Target, a DUF7848 domain-containing protein from Streptomyces (possibly just one domain of it): MIRHADWTVQPDHEPDAKPHTYAQECDLCGEGSTRSTDQEVGTLWILEHVRTNPSHHSYTQIVKRTFRTWMR

Starting antibody Fv, heavy and light variable domains: VH: QVQLVESGGGVVQPGRSLRLSCASSGFTDEFGAMHWVRQPPGKGLEWVAFIHLWDGQKYYSDSVKGRFTISRDNSKNTVYLQMNSLRAEDTALYYCARRVLDLTTRSIRAYWGQGTLVTVSS VL: EIVLTQSPSSLSASVQDRVTITCRASQVIYKELAWFQQKPGKAPKLLIYAADRLASGVPSRFRGSGSGTDFTLTISSLQPEDFATYYCQQPARRLMTFGGGTKVDIK

In silico complex, binder last:
């Protein structure tokens, strides 16, 4: 019987982990929000951008997440 | 200190090539678009191309499509304009430009370089 | 392609005059129109975006208006530093264009 090491991959919630961050990019023009741990920054950016650019109606959220592995 | 600096202009014969560079400094945002805009001597402004700084999507005016290529350097804050099959009508001062929304003030800041001159003459 | 037609192509004015420049788009562009100022030997400077919003650091004597296809830039009291060429620009979707420009000269 061949055994594989049991590895887990989980979102990194350890005290020393880099934070999860979010940003929004306009798919039409490539402009985007500041990266933030607060998703509302991106939402507010979209609302202001579309208000002044009504034809820019498609956006992509870009998330940075860290993961940690360990063996049990 | 936010700056855009164009370089690579010069005098060339029709049919030849040049590569322009737009070096940026002082920008911290991952996202944005860099534009090339040209101005023939004594004439108006003409948009040439732009690139999405994050995913590299590229767009060209019909006057340069198929001849010019915009690109970015993954390692640095530099955007390029490769200009092939140059024509006399490509003679212009070439600017790079970018704009940023300041969400705190809810206003736009626009940044332009000083331009680099391209002269195409026989 | 969206064509922007500016008028007049040039005008002469005195300090403290009210100056009005128009830009007409060949298609409906909502309020997606910008105005730039350019002085000889200098890069363009953004004045107005989204038809009627002032860019950072732009004096309030500049005012933009319009929507759809007809747009106006107004300088309420012309100052010596305002003698320049003015361009409208539409950044609609993925293709952008500039108007032909309006030169504002000293009378």
């Amino acid at each position: 019987m061949i055994r594989h090491a049991d590895w887990t991959v989980q979102p990194d919630h350890e005290p020393d982990a880099k934070p999860h961050t979010y940003a929004q990019e306009c798919d039409l023009c490539g402009e985007g929000s500041t990266r933030s741990t607060d998703q509302e920054v991106g939402t507010l950016w979209i609302l202001e951008h579309v208000r002044t650019n009504p034809s820019h109606h498609s956006y992509t959220q870009i998330v940075k997440r860290t993961f940690r592995t360990w063996m049990r | 200190q936010v700056q855009l600096v164009e370089s690579g202009g010069g005098v060339v014969q029709p049919g030849r090539s040049l590569r322009l560079s737009c070096a940026s400094s002082g920008f911290t945002d991952e996202f944005g678009a860099m534009h090339w805009v040209r101005q023939p001597p004594g004439k108006g402004l003409e948009w040439v191309a732009f690139i999405h700084l994050w995913d590299g999507q590229k767009y060209y005016s019909d006057s340069v499509k198929g001849r010019f290529t915009i690109s970015r350097d993954n390692s640095k804050n530099t955007v390029y304009l490769q200009m092939n099959s140059l024509r006399a009508e490509d003679t212009a001062l070439y600017y790079c430009a970018r704009r940023v929304l300041d969400l705190t003030t809810r206003s736009i800041r626009a940044y332009w370089g000083q331009g680099t001159l391209v002269t195409v003459s026989s | 392609e969206i064509v922007l037609t500016q008028s007049p192509s040039s005008l002469s004015a005195s300090v403290q005059d009210r100056v009005t420049i128009t830009c007409r788009a060949s298609q409906v562009i909502y309020k997606e129109l910008a105005w730039f100022q350019q002085k000889p030997g200098k890069a363009p400077k953004l004045l107005i975006y989204a038809a009627d919003r002032l860019a950072s650091g732009v004096p309030s004597r500049f005012r933009g208006s319009g929507s759809g296809t007809d747009f106006t830039l107004t300088i309420s009291s012309l100052q010596p530093e305002d003698f320049a060429t003015y361009y409208c620009q539409q950044p609609a979707r993925r293709l952008m264009t500039f108007g032909g420009g309006t030169k504002v000269d000293i009378k």

The site combined a helical face running from V41 to T52, loops at D27–R35 and N53–H56, and strand residues including E25, I62 and K64. Heavy CDR-H1 and CDR-H2 covered the first loop and the strands, CDR-H3 lay on the helix, and the light chain met the helix's end and the loop beyond it. Antibody residues are marked heavy or light and numbered sequentially along each chain.

All structures and outcomes here were predicted by computer, and none was checked in an experiment. Each step was compared with the parent, meaning the best design up to that point.

The first step was heavy L103→I in CDR-H3, where the leucine rested on target L44 and W45. The predicted effect was neutral, and the parent was kept. Isoleucine found no steady contact, heavy L101 let go of target E48, and light K31 lost its hydrogen bond to the target R51 backbone. The contacts do not explain why these losses cost so little.

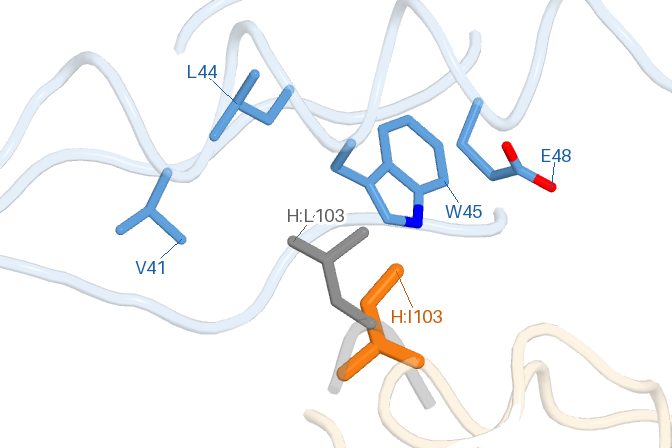
Heavy L103→I beside target L44, W45 and E48, with the old side chain gray, the new one orange and target residues blue, as in every close-up. These views use one predicted model apiece and draw its polar contacts as dashes; the text counts only contacts that most of the models share.

Next came heavy H52→K in CDR-H2, replacing a histidine that lay against target C29 and G30. The modelled interface improved, and this became the parent. Lysine stayed on G30 and hydrogen-bonded to the target D27 backbone, probably because its long, flexible chain could carry an amine to the loop's exposed carbonyls. Elsewhere, light R94 bonded to the target L28 backbone, while heavy L101 and L103 picked up target H49 and E48, respectively.

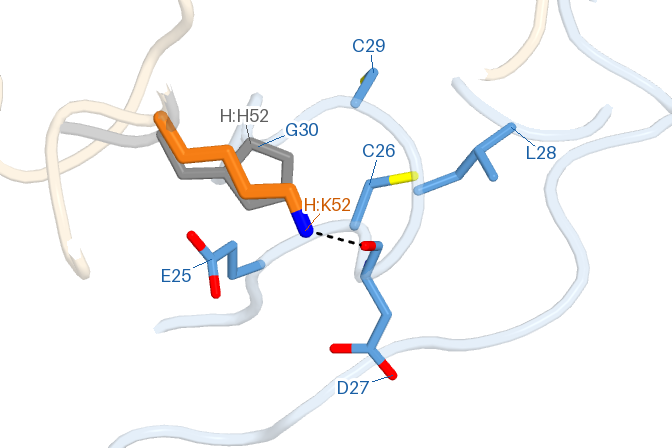
Heavy H52→K and the target stretch from E25 to G30.

Heavy F31→Y added a hydroxyl to a CDR-H1 ring that touched target A23, E25, G32 and I62. The variant underperformed in silico. Tyrosine left E25 and formed hydrogen bonds to the backbone of target S33, T34 and R35, and heavy K52 gained a salt bridge to E25. However, heavy R99 lost a hydrogen bond to target N53, and heavy L101 lost H49. Accommodating the larger side chain may have shifted the binder at the expense of CDR-H3.

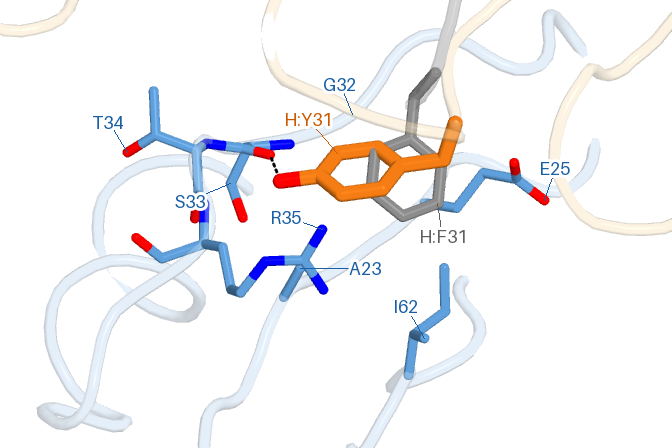
Heavy F31→Y among target A23, E25, G32–R35 and I62.

The following step paired heavy W54→F + light R53→T. The tryptophan had covered target E25 and I62, while the arginine formed a salt bridge with target E48 but sat near the positive R51. Predicted binding was stronger, and both substitutions were carried forward. Phenylalanine retained I62, and threonine made no lasting contact. Relief of charge repulsion may have outweighed the lost salt bridge, or the smaller ring may have fitted better; the pair cannot tell us which.

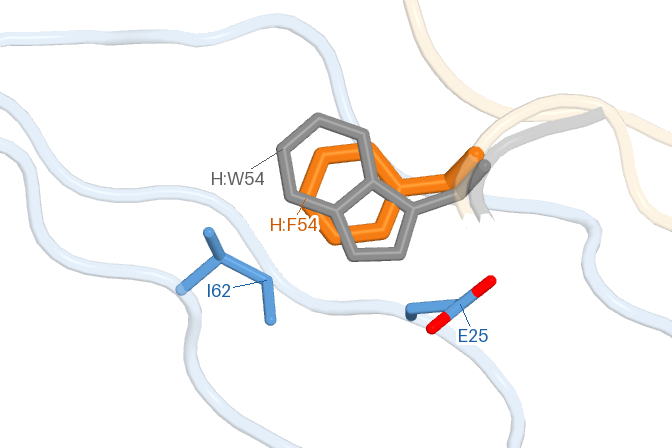
Heavy W54→F next to target E25 and I62.

Heavy R106→H altered a CDR-H3 arginine that leaned on target E48. The modelled interface deteriorated sharply. Histidine only grazed E48, and the helix contacts of heavy L101 with H49 and heavy L103 with L44 disappeared. Shorter and mostly uncharged, histidine was probably a poor partner for the glutamate, leaving the whole loop less well seated.

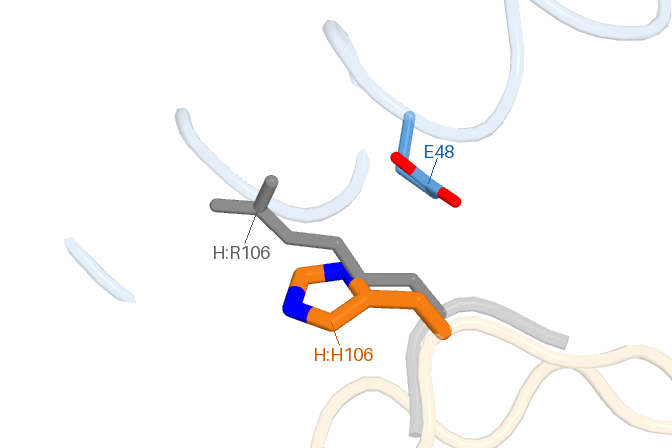
Heavy R106→H facing target E48.

Heavy D29→R reversed the charge of a CDR-H1 residue that only brushed target T34. Predicted binding was essentially unchanged, so the aspartate stayed. Arginine settled against T34, while heavy K52 lost a contact it had with target C29. With no charged partner in evidence, this position seemed fairly indifferent to the swap.

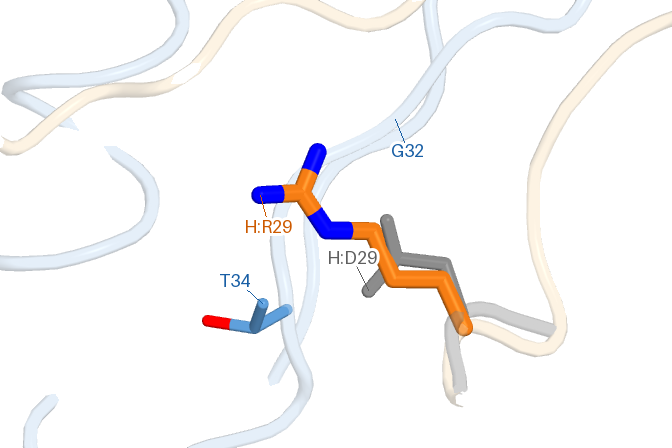
Heavy D29→R near target G32 and T34.

Heavy A33→M lengthened a side chain in faint contact with target C29 and G30. The predicted effect was negative. Methionine pressed on C29, but heavy K52 lost both that residue and its bond to the D27 backbone. Light Y30 and K31 gained contacts with target S55 and P54, while light P91 lost its backbone hydrogen bond to H56. The extra bulk likely crowded the lysine away from the loop.

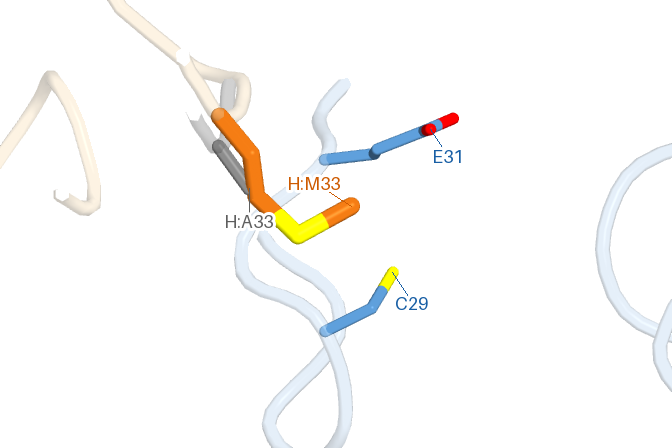
Heavy A33→M alongside target C29 and E31.

Then came heavy F54→M + heavy L103→I. The phenylalanine sat on target I62, and the leucine now spanned target L44, W45 and E48. This pair underperformed the parent in silico. Methionine held I62, isoleucine kept W45 and E48 but missed L44, and heavy K52 slipped off C29. Since the isoleucine alone had been neutral earlier, losing the ring is a plausible cause, although that comparison used a different parent.

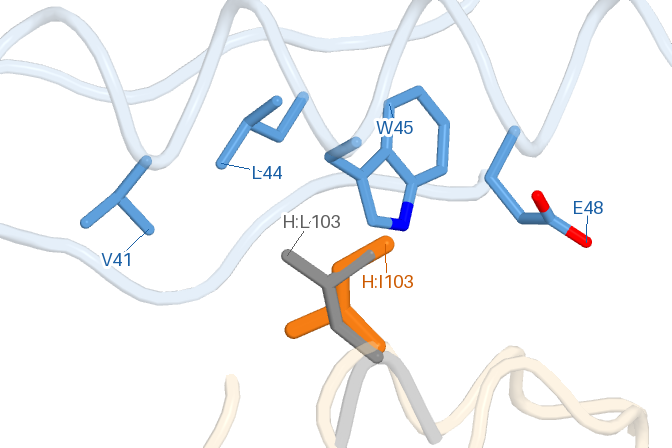
Heavy L103→I against target V41, L44, W45 and E48.

Heavy K52→G + light K31→S shortened two lysines. The heavy one bonded to the target D27 backbone and touched C29 and G30, whereas the light one had no stable partner in this parent. Predicted binding was much weaker. Glycine barely reached target E25 and G30, and serine only skimmed P54. Despite a few new contacts elsewhere, heavy F31 lost E25 and I62, and heavy G32 lost its backbone bond to target G30. Removing the heavy lysine probably loosened the grip on this loop, though the serine's share is unknown.

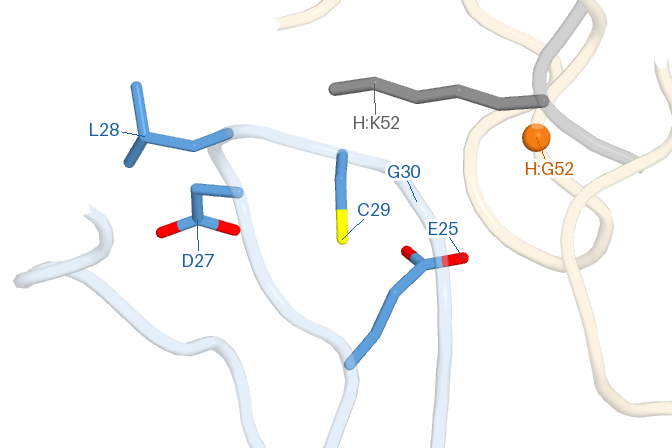
Heavy K52→G by target E25 and D27–G30.

Heavy L103→W put a large ring in place of the leucine on target L44, W45 and E48. The modelled interface deteriorated. Tryptophan kept L44 and W45 but not E48, and neighbouring heavy L101 lost W45 and H49. The ring apparently took up room that the two leucines had shared comfortably.

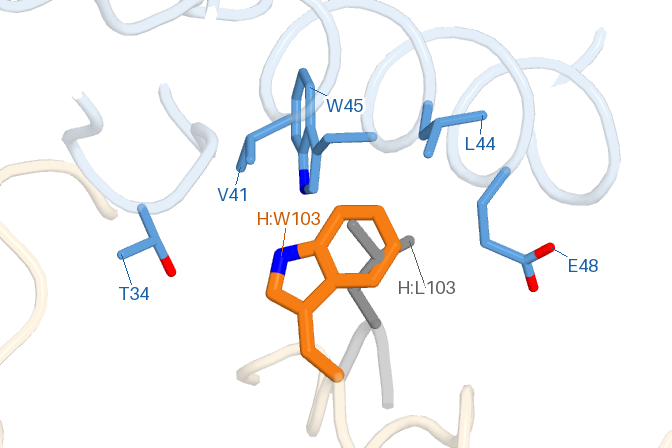
Heavy L103→W with target V41, L44, W45 and E48.

Heavy K52→W + heavy F54→N changed both the lysine on target D27, C29 and G30 and the ring on target I62. The predicted effect was strongly negative. The variant could not be placed on the target with confidence, so no new contacts can be described. A bulky ring against the loop and a polar amide beside I62 could each have contributed.

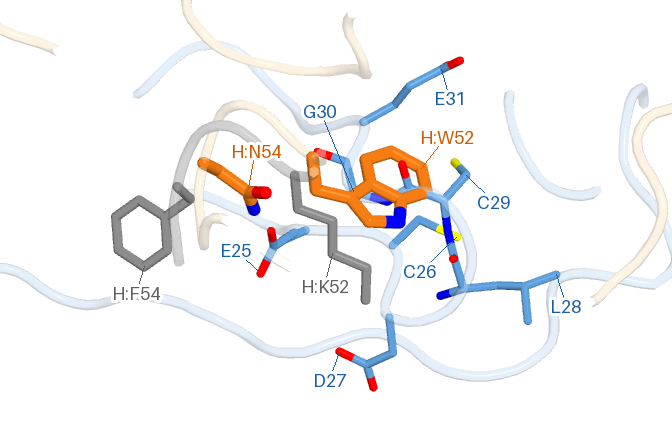
Heavy K52→W + heavy F54→N, overlaid on the parent's pose near target E25–E31.

Heavy F31→V returned to the phenylalanine on target A23, E25, G32 and I62. This variant outperformed the parent in silico and replaced it. Valine touched only E25 and G32, and heavy K52 lost C29, but heavy D29 and A33 closed in on target T34 and G30. Taken with the tyrosine result, this suggests that a compact side chain let CDR-H1 sit closer to the target loop.

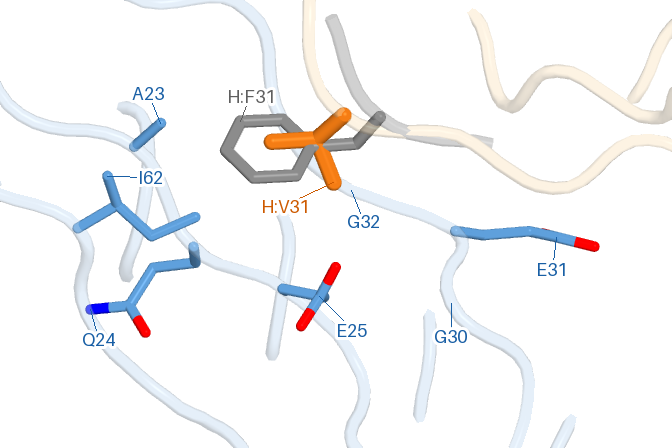
Heavy F31→V amid target A23–E25, G30–G32 and I62.

Heavy L101→P replaced the CDR-H3 leucine lying across target W45, E48 and H49. Predicted binding weakened. Proline retained only W45, heavy L103 came away from L44 and W45, and heavy R99 lost its bond to N53. Proline's short reach and constrained backbone probably disturbed the fit of the whole loop.

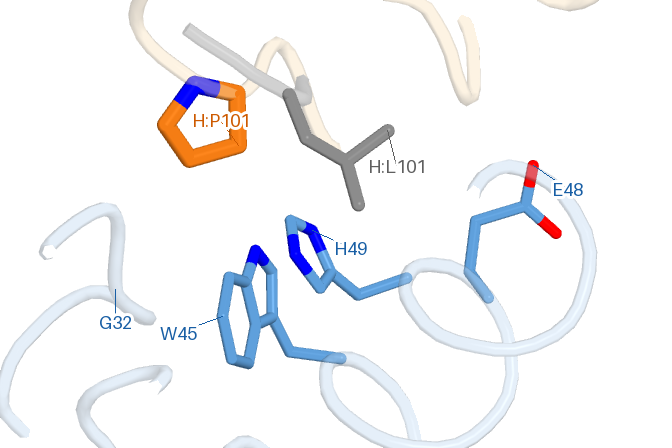
Heavy L101→P beside target W45, E48 and H49.

Light P91→S changed a CDR-L3 proline whose contact with target H56 was a backbone hydrogen bond. The predicted effect was positive, and the serine joined the parent. That bond survived, light K31 gained target P54, and light A92 lost its own backbone bond to H56. A more flexible loop may have helped, but the contacts offer no clear explanation.

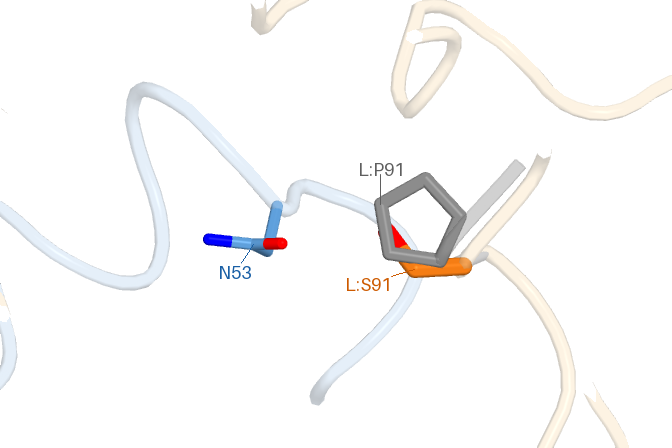
Light P91→S near target N53.

Light Y30→K replaced a CDR-L1 tyrosine at the fringe of target P54 and S55. The modelled interface was about as good as before, and the tyrosine remained. Lysine rested on P54 with nothing else changing, as might be expected at a tolerant edge position.

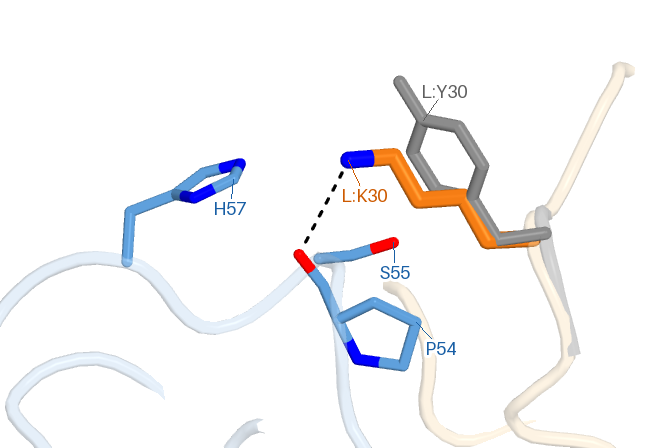
Light Y30→K by target P54, S55 and H57.

The best design carried heavy F31→V + heavy H52→K + heavy W54→F + light R53→T + light P91→S. It far outperformed the starting antibody in silico, with a confidently modelled interface.

Final sequences: VH: QVQLVESGGGVVQPGRSLRLSCASSGFTDEVGAMHWVRQPPGKGLEWVAFIKLFDGQKYYSDSVKGRFTISRDNSKNTVYLQMNSLRAEDTALYYCARRVLDLTTRSIRAYWGQGTLVTVSS VL: EIVLTQSPSSLSASVQDRVTITCRASQVIYKELAWFQQKPGKAPKLLIYAADTLASGVPSRFRGSGSGTDFTLTISSLQPEDFATYYCQQSARRLMTFGGGTKVDIK

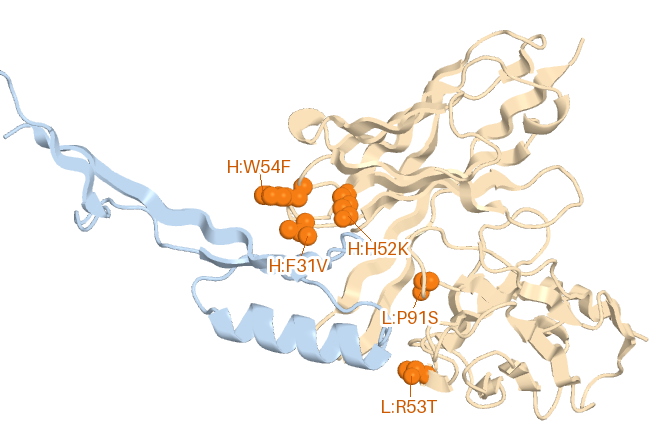
The final complex, with the target pale blue, the binder pale orange and the side chains that differ from the start as orange spheres.

For this target, the predictions favored a close fit to both the D27–R35 loop and the helix. At the loop, that meant lysine at heavy 52 to reach the backbone, compact residues at heavy 31 and 33, and phenylalanine at heavy 54 over target I62, though the ring was never changed alone. On the helix, they favored leucines at heavy 101 and 103 across target L44, W45, E48 and H49, with arginine at heavy 106 beside E48. Serine was preferred to proline at light 91, and threonine at light 53 was part of a favorable pair.

Several untested residues also held the final model together. Heavy E30 formed salt bridges with target R35 and K64, heavy R99 paired with target E31, and light E32 hydrogen-bonded to target S55. Heavy 29 and light 30 tolerated the changes tried there. The predictions argued against added bulk at heavy 31, 33 or 103, proline at heavy 101, histidine at heavy 106 and, on the evidence of paired substitutions, giving up the lysine at heavy 52.